The target was a peroxiredoxin from Lactobacillales, with this sequence: MKLVLGENGVELVHPAGNWHLKQTIGYSPVEALVASVAACSIYVYKNILENSGIAFELVDATVNYERDADKKAQPVSEITINFEMKVAAADQKKASRALRLIAPNCPVIQTLDASVVVEETVSFVD

The starting design was a 76-residue helical minibinder: SKSRAIRRQLGFMARRAARLARSSGESLGEAFREVAEDSRIRAYVERNREDFRREFERVAGQYSEVERRAFRVLLQ

Structure prediction before any mutation:
Amino acid sequence: MKLVLGENGVELVHPAGNWHLKQTIGYSPVEALVASVAACSIYVYKNILENSGIAFELVDATVNYERDADKKAQPVSEITINFEMKVAAADQKKASRALRLIAPNCPVIQTLDASVVVEETVSFVD
Amino acid sequence: SKSRAIRRQLGFMARRAARLARSSGESLGEAFREVAEDSRIRAYVERNREDFRREFERVAGQYSEVERRAFRVLLQ
Repeated sequence: MKLVLGENGVELVHPAGNWHLKQTIGYSPVEALVASVAACSIYVYKNILENSGIAFELVDATVNYERDADKKAQPVSEITINFEMKVAAADQKKASRALRLIAPNCPVIQTLDASVVVEETVSFVD
Repeated sequence: SKSRAIRRQLGFMARRAARLARSSGESLGEAFREVAEDSRIRAYVERNREDFRREFERVAGQYSEVERRAFRVLLQ
């Protein structure tokens, strides 16, 4: 992977279009880290539900984060991910319980220091 | 601070246990044991066990009696 410093900040070079790693024109480096946690979590949750035979539709996933103001670098301290899903009522309890299987199977989450809280939740819609 | 990080983890463990108990029908105590087996949670608690004990006792009043019992077993 190649990164360049352009007139609008740092860019990650990609054949399909460079990623602008600058707030407003793209996502900041911290936001990109948080987005990578959410994206990995989506793929892991999808795989878990498929292997469990649970039919689902992901409507979207919303990710939020906090930073530790007590440290000079203000590292990410908490990441919360909510999955908005369509799942049949009979399967919703199983889908909720399956959330606990995301982190052990997510290489991005496992890379984070254990002090970083990663919390997964699901909301079911019709 | 380390105290704030530990309080964050305590809150997370309690919330996760409560959600697990509701979705599975397990008791809250059983749910806490399962939450404590998460490799990341276990690693952080083991790394900081004495700090967890100390900080928990400072904030124990924020938790229900059932939660306090579960935390005391977990943090032995």

The site centered on a target strand running from Val117 to Thr121 and the loop before it, Leu112 to Val116. Around them the target offered acidic residues, including Asp70, Glu78 and Asp113, and a helix bearing Arg97 and Arg100. The binder laid its first helix along the strand, reached Arg100 with its second, and met the loop with its third. All structures and binding changes here were computed, and none was checked by experiment.

Each round started from the best design so far, and the first tried Gln9→Tyr + Ser23→Ala, both in the binder's first helix. Gln9 had hydrogen-bonded to the backbone of target Ala114 and Ser115 and rested against Val117, while Ser23 only grazed target Lys93, Ser96 and Arg97. The pair was predicted to bind better and was kept. Tyr9 retained the bond to Ala114 and lay against Ser115 and Val117, and Ala23 settled onto Ser96 and Arg97. A broad ring and a small helix-favoring residue may both have helped, but their effects could not be separated.

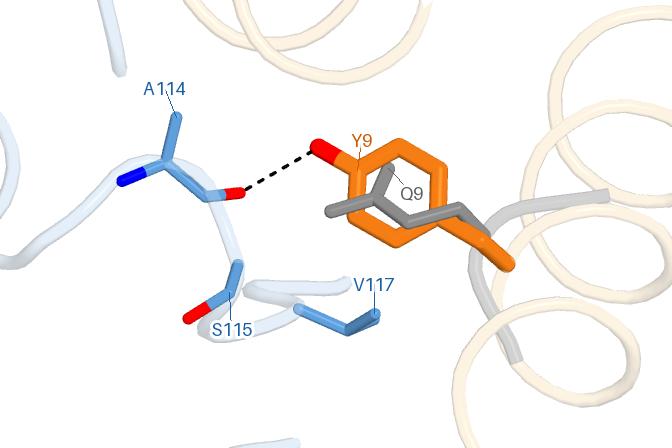
Gln9→Tyr, with the old side chain in gray, the new one in orange, and target Ala114, Ser115 and Val117 in blue. The close-ups each come from a single predicted structure, whose polar contacts are dashed; some don't hold up in repeat predictions, and the text doesn't count them.

Round two tried Arg40→His in the third helix. Arg40 had hydrogen-bonded to the backbone of target Ile109, Leu112, Asp113 and Val116, and leaned on Ile109 and Ala114. Predicted binding was far worse, and the substitution was dropped. No reliable bound arrangement emerged. Histidine probably lacked the reach and the array of donors that let arginine engage several backbone carbonyls at once.

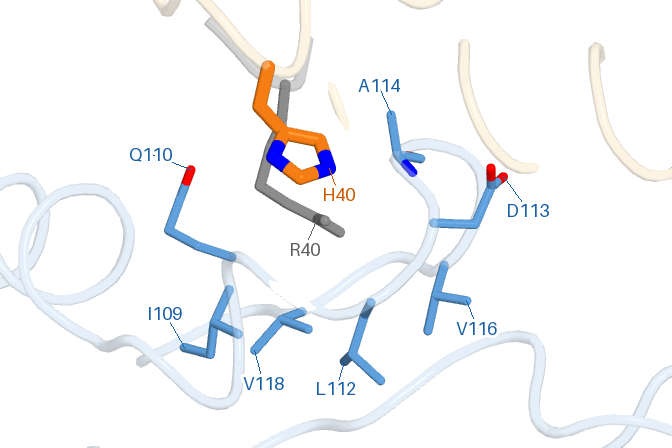
Arg40→His beside target Ile109, Leu112, Asp113 and Val116.

Next came Asp38→Glu, in a binder loop where the aspartate had only brushed target Pro104. This design was predicted to bind better and became the best so far. Glu38 formed a salt bridge with target Arg100, suggesting that one extra methylene brought the same charge within reach of a partner.

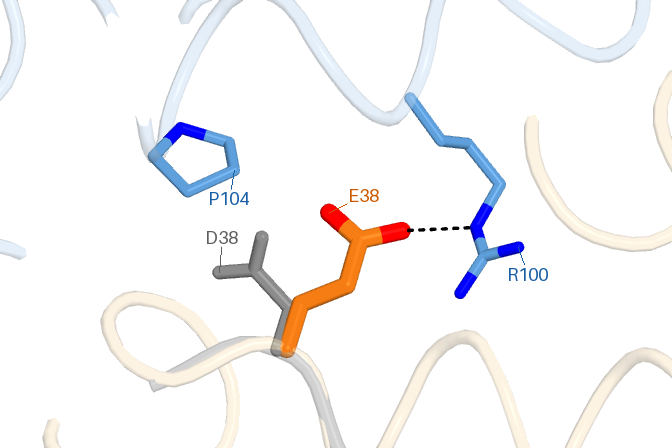
Asp38→Glu with target Arg100 and Pro104.

Round four paired Arg19→Asn + Gly29→Arg. Arg19, in the first helix, had formed a salt bridge with target Glu119 and touched Thr121, while Gly29, in the second, had no lasting target contact. The variant was predicted to bind worse and was set aside. Asn19 scarcely reached the old partners, and Arg29 found none. The cost could have come from the lost bridge, from crowding a former glycine position, or from both.

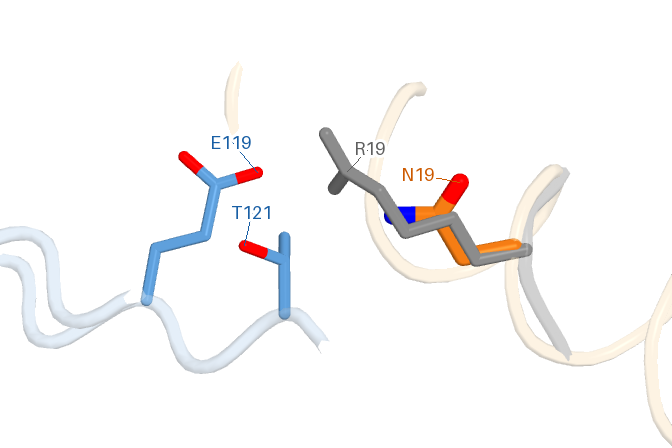
Arg19→Asn with target Glu119 and Thr121.

In round five, Tyr9→Phe + Arg40→Asp changed the ring beside target Val117 and the arginine bonded to the target loop's backbone. The prediction was for far worse binding, with no dependable placement of the binder. A carboxylate cannot donate hydrogen bonds to carbonyls, which made Asp40 the likelier cause, although Phe9 was never tested alone.

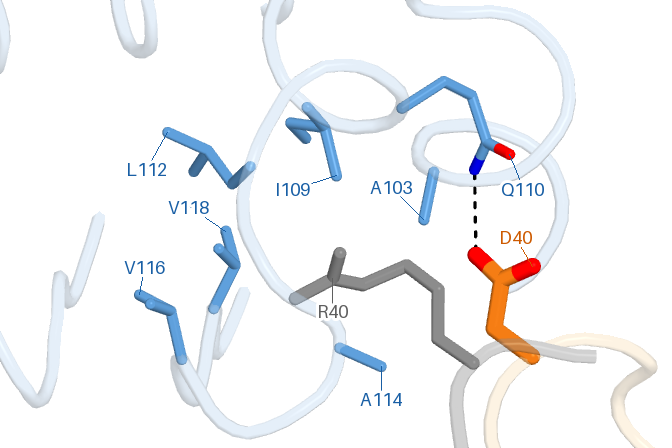
Arg40→Asp among target Ile109, Leu112, Ala114 and Val116.

Round six combined Glu38→Asp + Arg40→Val, at the positions that held target Arg100 and the loop backbone. It too was predicted to bind far worse, and its complex could not be modelled with confidence. It reversed an earlier gain, and valine had no side-chain donors, so both substitutions plausibly contributed.

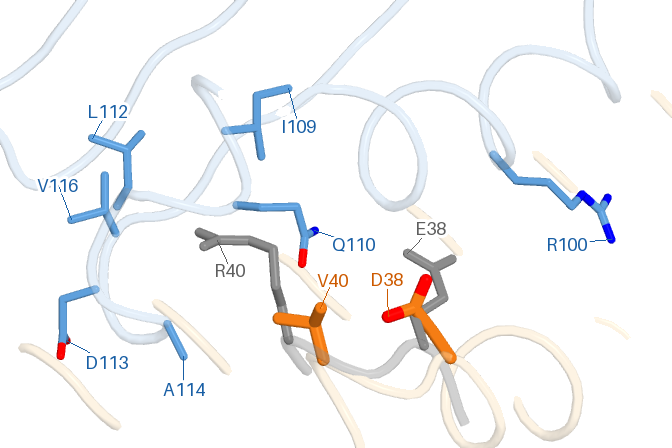
Glu38→Asp + Arg40→Val with target Arg100, Ile109, Leu112 and Val116.

Round seven moved to the first helix with Arg16→Gln + Arg22→Glu. Arg16 had formed a salt bridge with target Glu120, and Arg22 had skimmed target Lys93. Predicted binding was about the same, so the round-three design stayed. Gln16 barely reached Glu119 and Glu120, and Glu22 remained marginal. Binder Glu38 lost its bridge, while Arg40 lost its bond to target Leu112 and gained contact with Gln110. The contacts did not explain why these losses were tolerated.

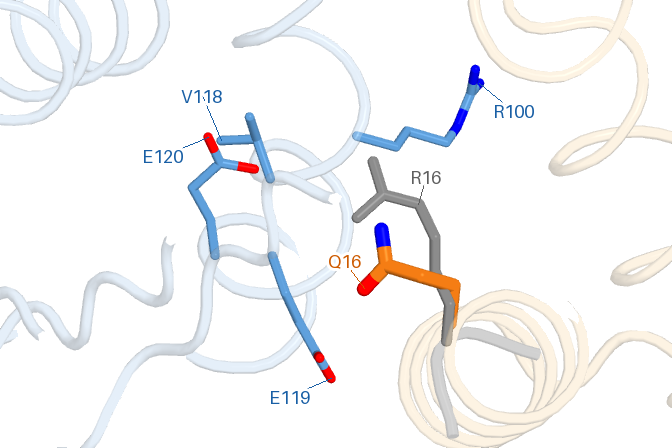
Arg16→Gln near target Arg100, Glu119 and Glu120.

Arg8→Val + Ala23→Glu followed in the same helix. Arg8 had paired with target Glu78, and Ala23 had touched target Ser96 and made a backbone hydrogen bond to Arg97. This design was predicted to bind worse. Val8 rested on Glu78 and Glu23 hydrogen-bonded to Ser96, but binder Arg15 lost its bridge to Glu78, and binder Glu38 its bridge to Arg100. The new contacts perhaps failed to repay the lost charge pairing.

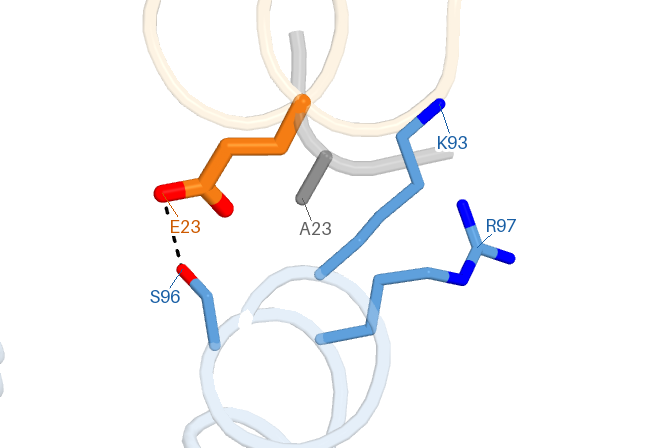
Ala23→Glu facing target Lys93, Ser96 and Arg97.

Round nine tested Tyr9→Leu alone, replacing the residue that bonded to target Ala114 and covered Ser115 and Val117. Binding was predicted to be far worse, and no trustworthy complex was found. Since glutamine had also been accommodated here, hydrophobicity alone seemed insufficient. Leucine may have lacked a needed hydrogen bond, or its branched shape may have fitted poorly.

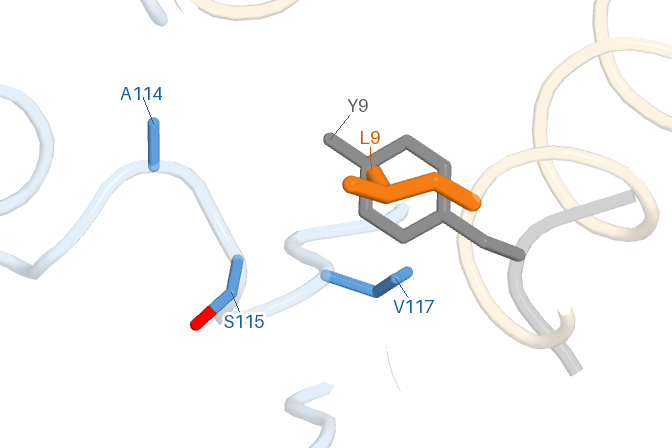
Tyr9→Leu with target Ala114, Ser115 and Val117.

Round ten made Phe32→Leu, at a second-helix position with no stable target contact. Predicted binding was essentially unchanged, and the variant was not adopted. Leu32 also stayed off the target, and one hydrophobic residue apparently stood in for another.

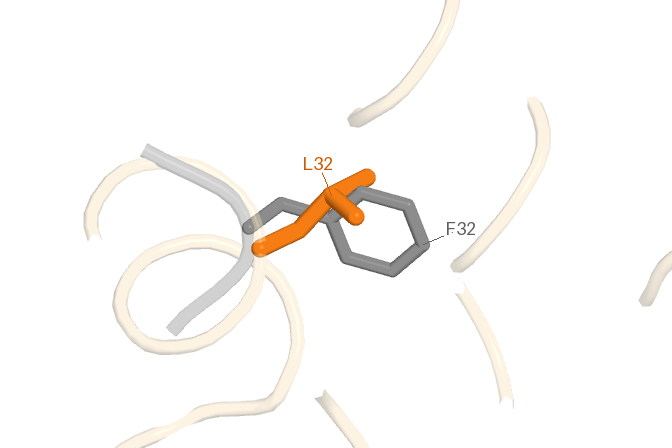
Phe32→Leu, with no target residue close enough to be drawn.

Round eleven tried Arg8→Gln + Tyr44→Asn. Arg8 had bridged to target Glu78, and Tyr44, in the third helix, had lain against target Ala114 and Ser115. The design was predicted to bind about as well and was not kept. Asn44 preserved those contacts, so a ring seemed dispensable there. Gln8 only grazed target Glu66 and binder Arg15 let go of Glu78, but a new bridge from binder Arg4 to target Asp68 may have compensated.

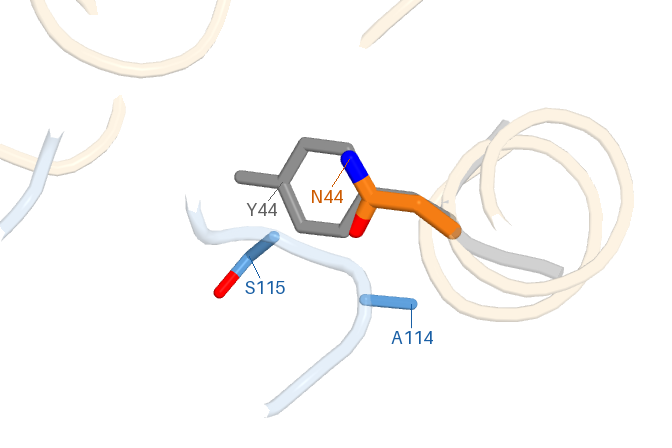
Tyr44→Asn beside target Ala114 and Ser115.

Round twelve combined Arg19→Asn + Phe32→Leu. Arg19 had engaged target Glu119 and Thr121, while Phe32 had no steady partner on the target. The combination was predicted to bind better, and both substitutions were carried forward. Asn19 only brushed Thr121, Leu32 remained off the interface, and binder Phe12 regained contact with target Val118. The first helix may have sat differently on the strand, but the contacts gave no clear explanation. Leu32 alone had been neutral, so Asn19 helped in its company, despite the poorer result alongside Arg29.

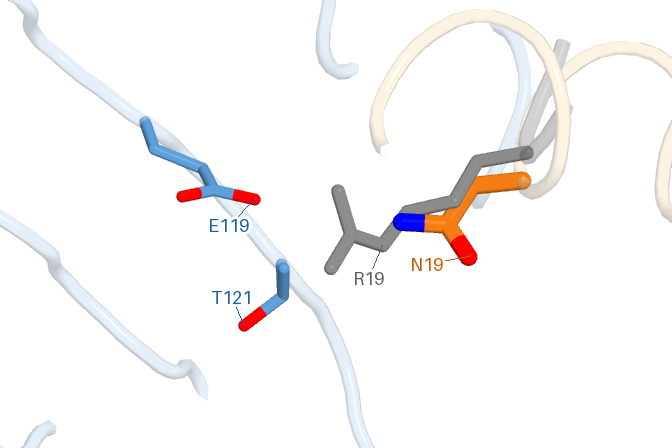
Arg19→Asn opposite target Glu119 and Thr121.

On that design, round thirteen tried Phe12→Met, where the ring had spanned target Val117, Val118 and Glu119. The variant was predicted to bind far worse. Met12 touched Val117 and Glu119 but missed Val118, and contacts shifted along the first helix. A flexible side chain probably could not replace the broad, flat ring against the strand.

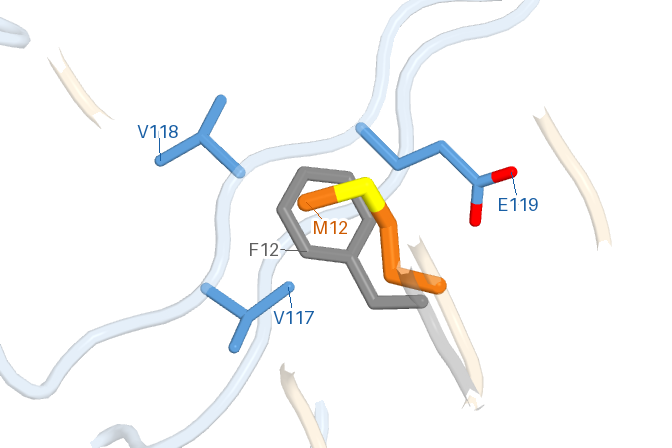
Phe12→Met over target Val117, Val118 and Glu119.

Round fourteen brought Arg16→Gln + Phe52→Gln. Arg16 had paired with target Glu120, and Phe52, in the third helix, had no persistent target contact. Far worse binding was predicted, and the binder could not be placed reliably. Beyond removing a charge, the pair may have disturbed the binder's own hydrophobic packing.

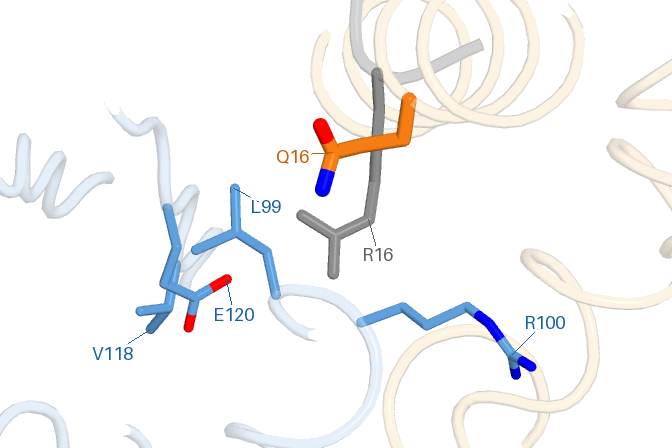
Arg16→Gln with target Leu99, Arg100, Val118 and Glu120.

Round fifteen isolated Arg16→Gln, again replacing the partner of target Glu120. It was predicted to bind far worse. Gln16 hardly reached the strand, binder Phe12 lost target Val118, and binder Glu38 lost target Arg100. Yet this substitution had been tolerated in round seven. Arg19, still present then, may have supplied another hold on the acidic strand, although positions 22 and 32 also differed.

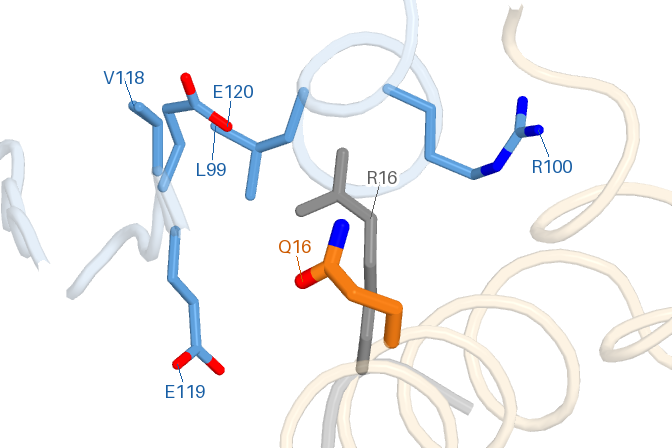
Arg16→Gln near target Arg100, Val118, Glu119 and Glu120.

Round sixteen tested Arg40→Gln, at the residue bonded to the backbone of target Ile109, Leu112, Asp113 and Val116. Predicted binding became far worse. Gln40 lost those bonds and merely skimmed target Ala103 and Pro104. Being polar was apparently not enough without arginine's length and charged guanidinium group.

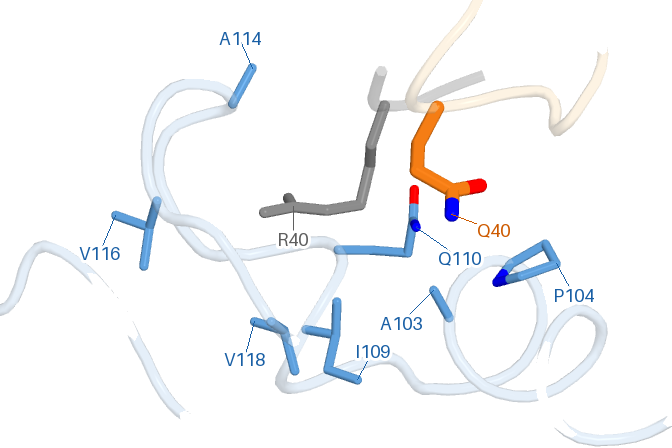
Arg40→Gln with target Ala103, Pro104, Ile109 and Val116.

In round seventeen, the substitutions were Ala23→Tyr + Arg47→Asn. Ala23 had made a backbone hydrogen bond to target Arg97, and Arg47, in the third helix, a salt bridge with target Asp113. The design was predicted to bind worse. Tyr23 lay against target Ser96 and Phe124, while Asn47 had no steady partner. The added packing may not have offset the lost bridge, or the bulky ring may itself have displaced the helix.

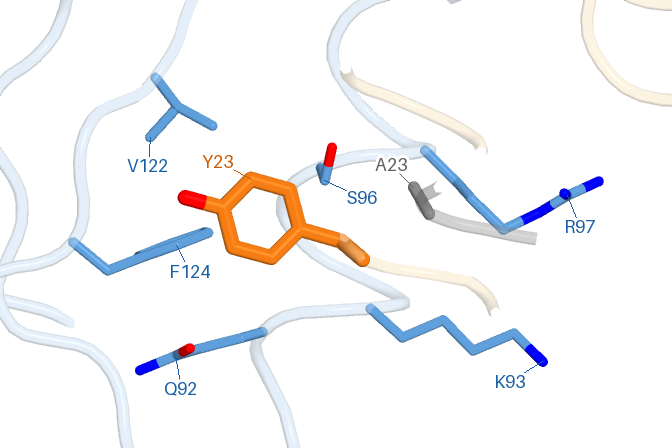
Ala23→Tyr among target Lys93, Ser96, Arg97 and Phe124.

Round eighteen tried Arg15→Asn + Arg47→His. Arg15 had bridged from the first helix to target Glu78 and Glu119, and Arg47 to target Asp113. This pair was predicted to bind far worse and yielded no credible bound structure. Shorter, largely neutral side chains likely weakened charge pairing on two helices at once.

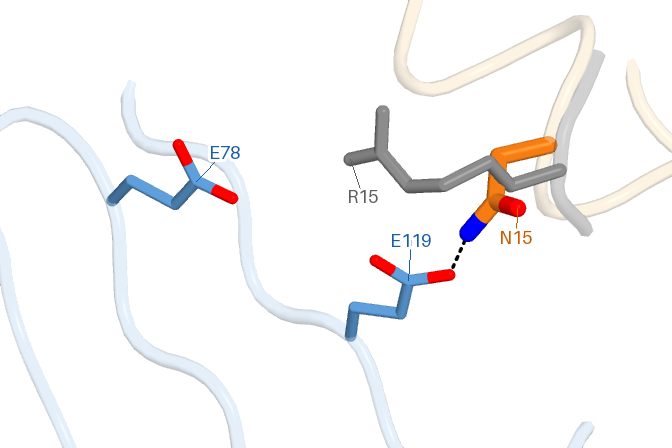
Arg15→Asn with target Glu78 and Glu119.

Round nineteen made Arg4→His + Arg47→Leu, replacing the salt-bridge partners of target Asp70 and Asp113. Again the prediction was for far worse binding. His4, early in the first helix, only grazed Asp70, and Leu47 made no lasting contact. Losing both bridges was a plausible cause, though neither substitution was tested alone.

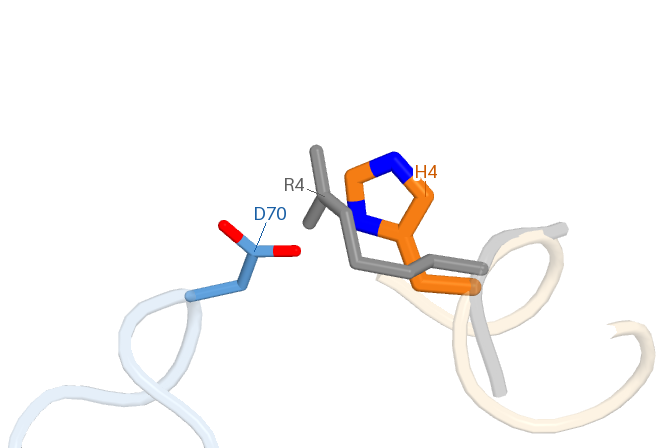
Arg4→His beside target Asp70.

The best design overall came from round twelve and carried Gln9→Tyr + Arg19→Asn + Ser23→Ala + Phe32→Leu + Asp38→Glu. It was predicted to bind far better than the start, with a confidently modelled interface.

Its sequence was: SKSRAIRRYLGFMARRAANLARASGESLGEALREVAEESRIRAYVERNREDFRREFERVAGQYSEVERRAFRVLLQ

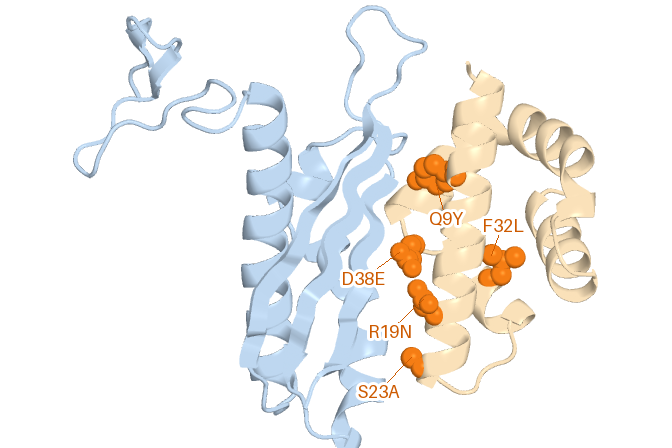
The final complex, with the target in pale blue, the binder in pale orange, and side chains that differ from the start as orange spheres.

What did this target want from a binder? The predictions most consistently favored arginine at binder position 40, hydrogen-bonding to the target backbone between Ile109 and Val116. Along the target strand, they favored phenylalanine at binder position 12 and, at position 9, a residue such as tyrosine that could both pack and hydrogen-bond.

Around that center, they favored complementary charges: binder Arg4 against target Asp70, Arg15 against Glu78 and Glu119, Arg16 against Glu120, and Arg47 against Asp113, although only Arg16 was tested alone. Target Arg100 was met by binder Glu34 and Glu38, with glutamate preferred to aspartate at 38. The best design also had a small alanine at 23 and Asn19 together with Leu32, while positions 8 and 44 tolerated a joint change.

The predictions argued against replacing binder Arg40, putting leucine at 9 or methionine at 12, stripping Arg47 together with Arg4 or Arg15, and removing Arg16 from a design that had already given up Arg19.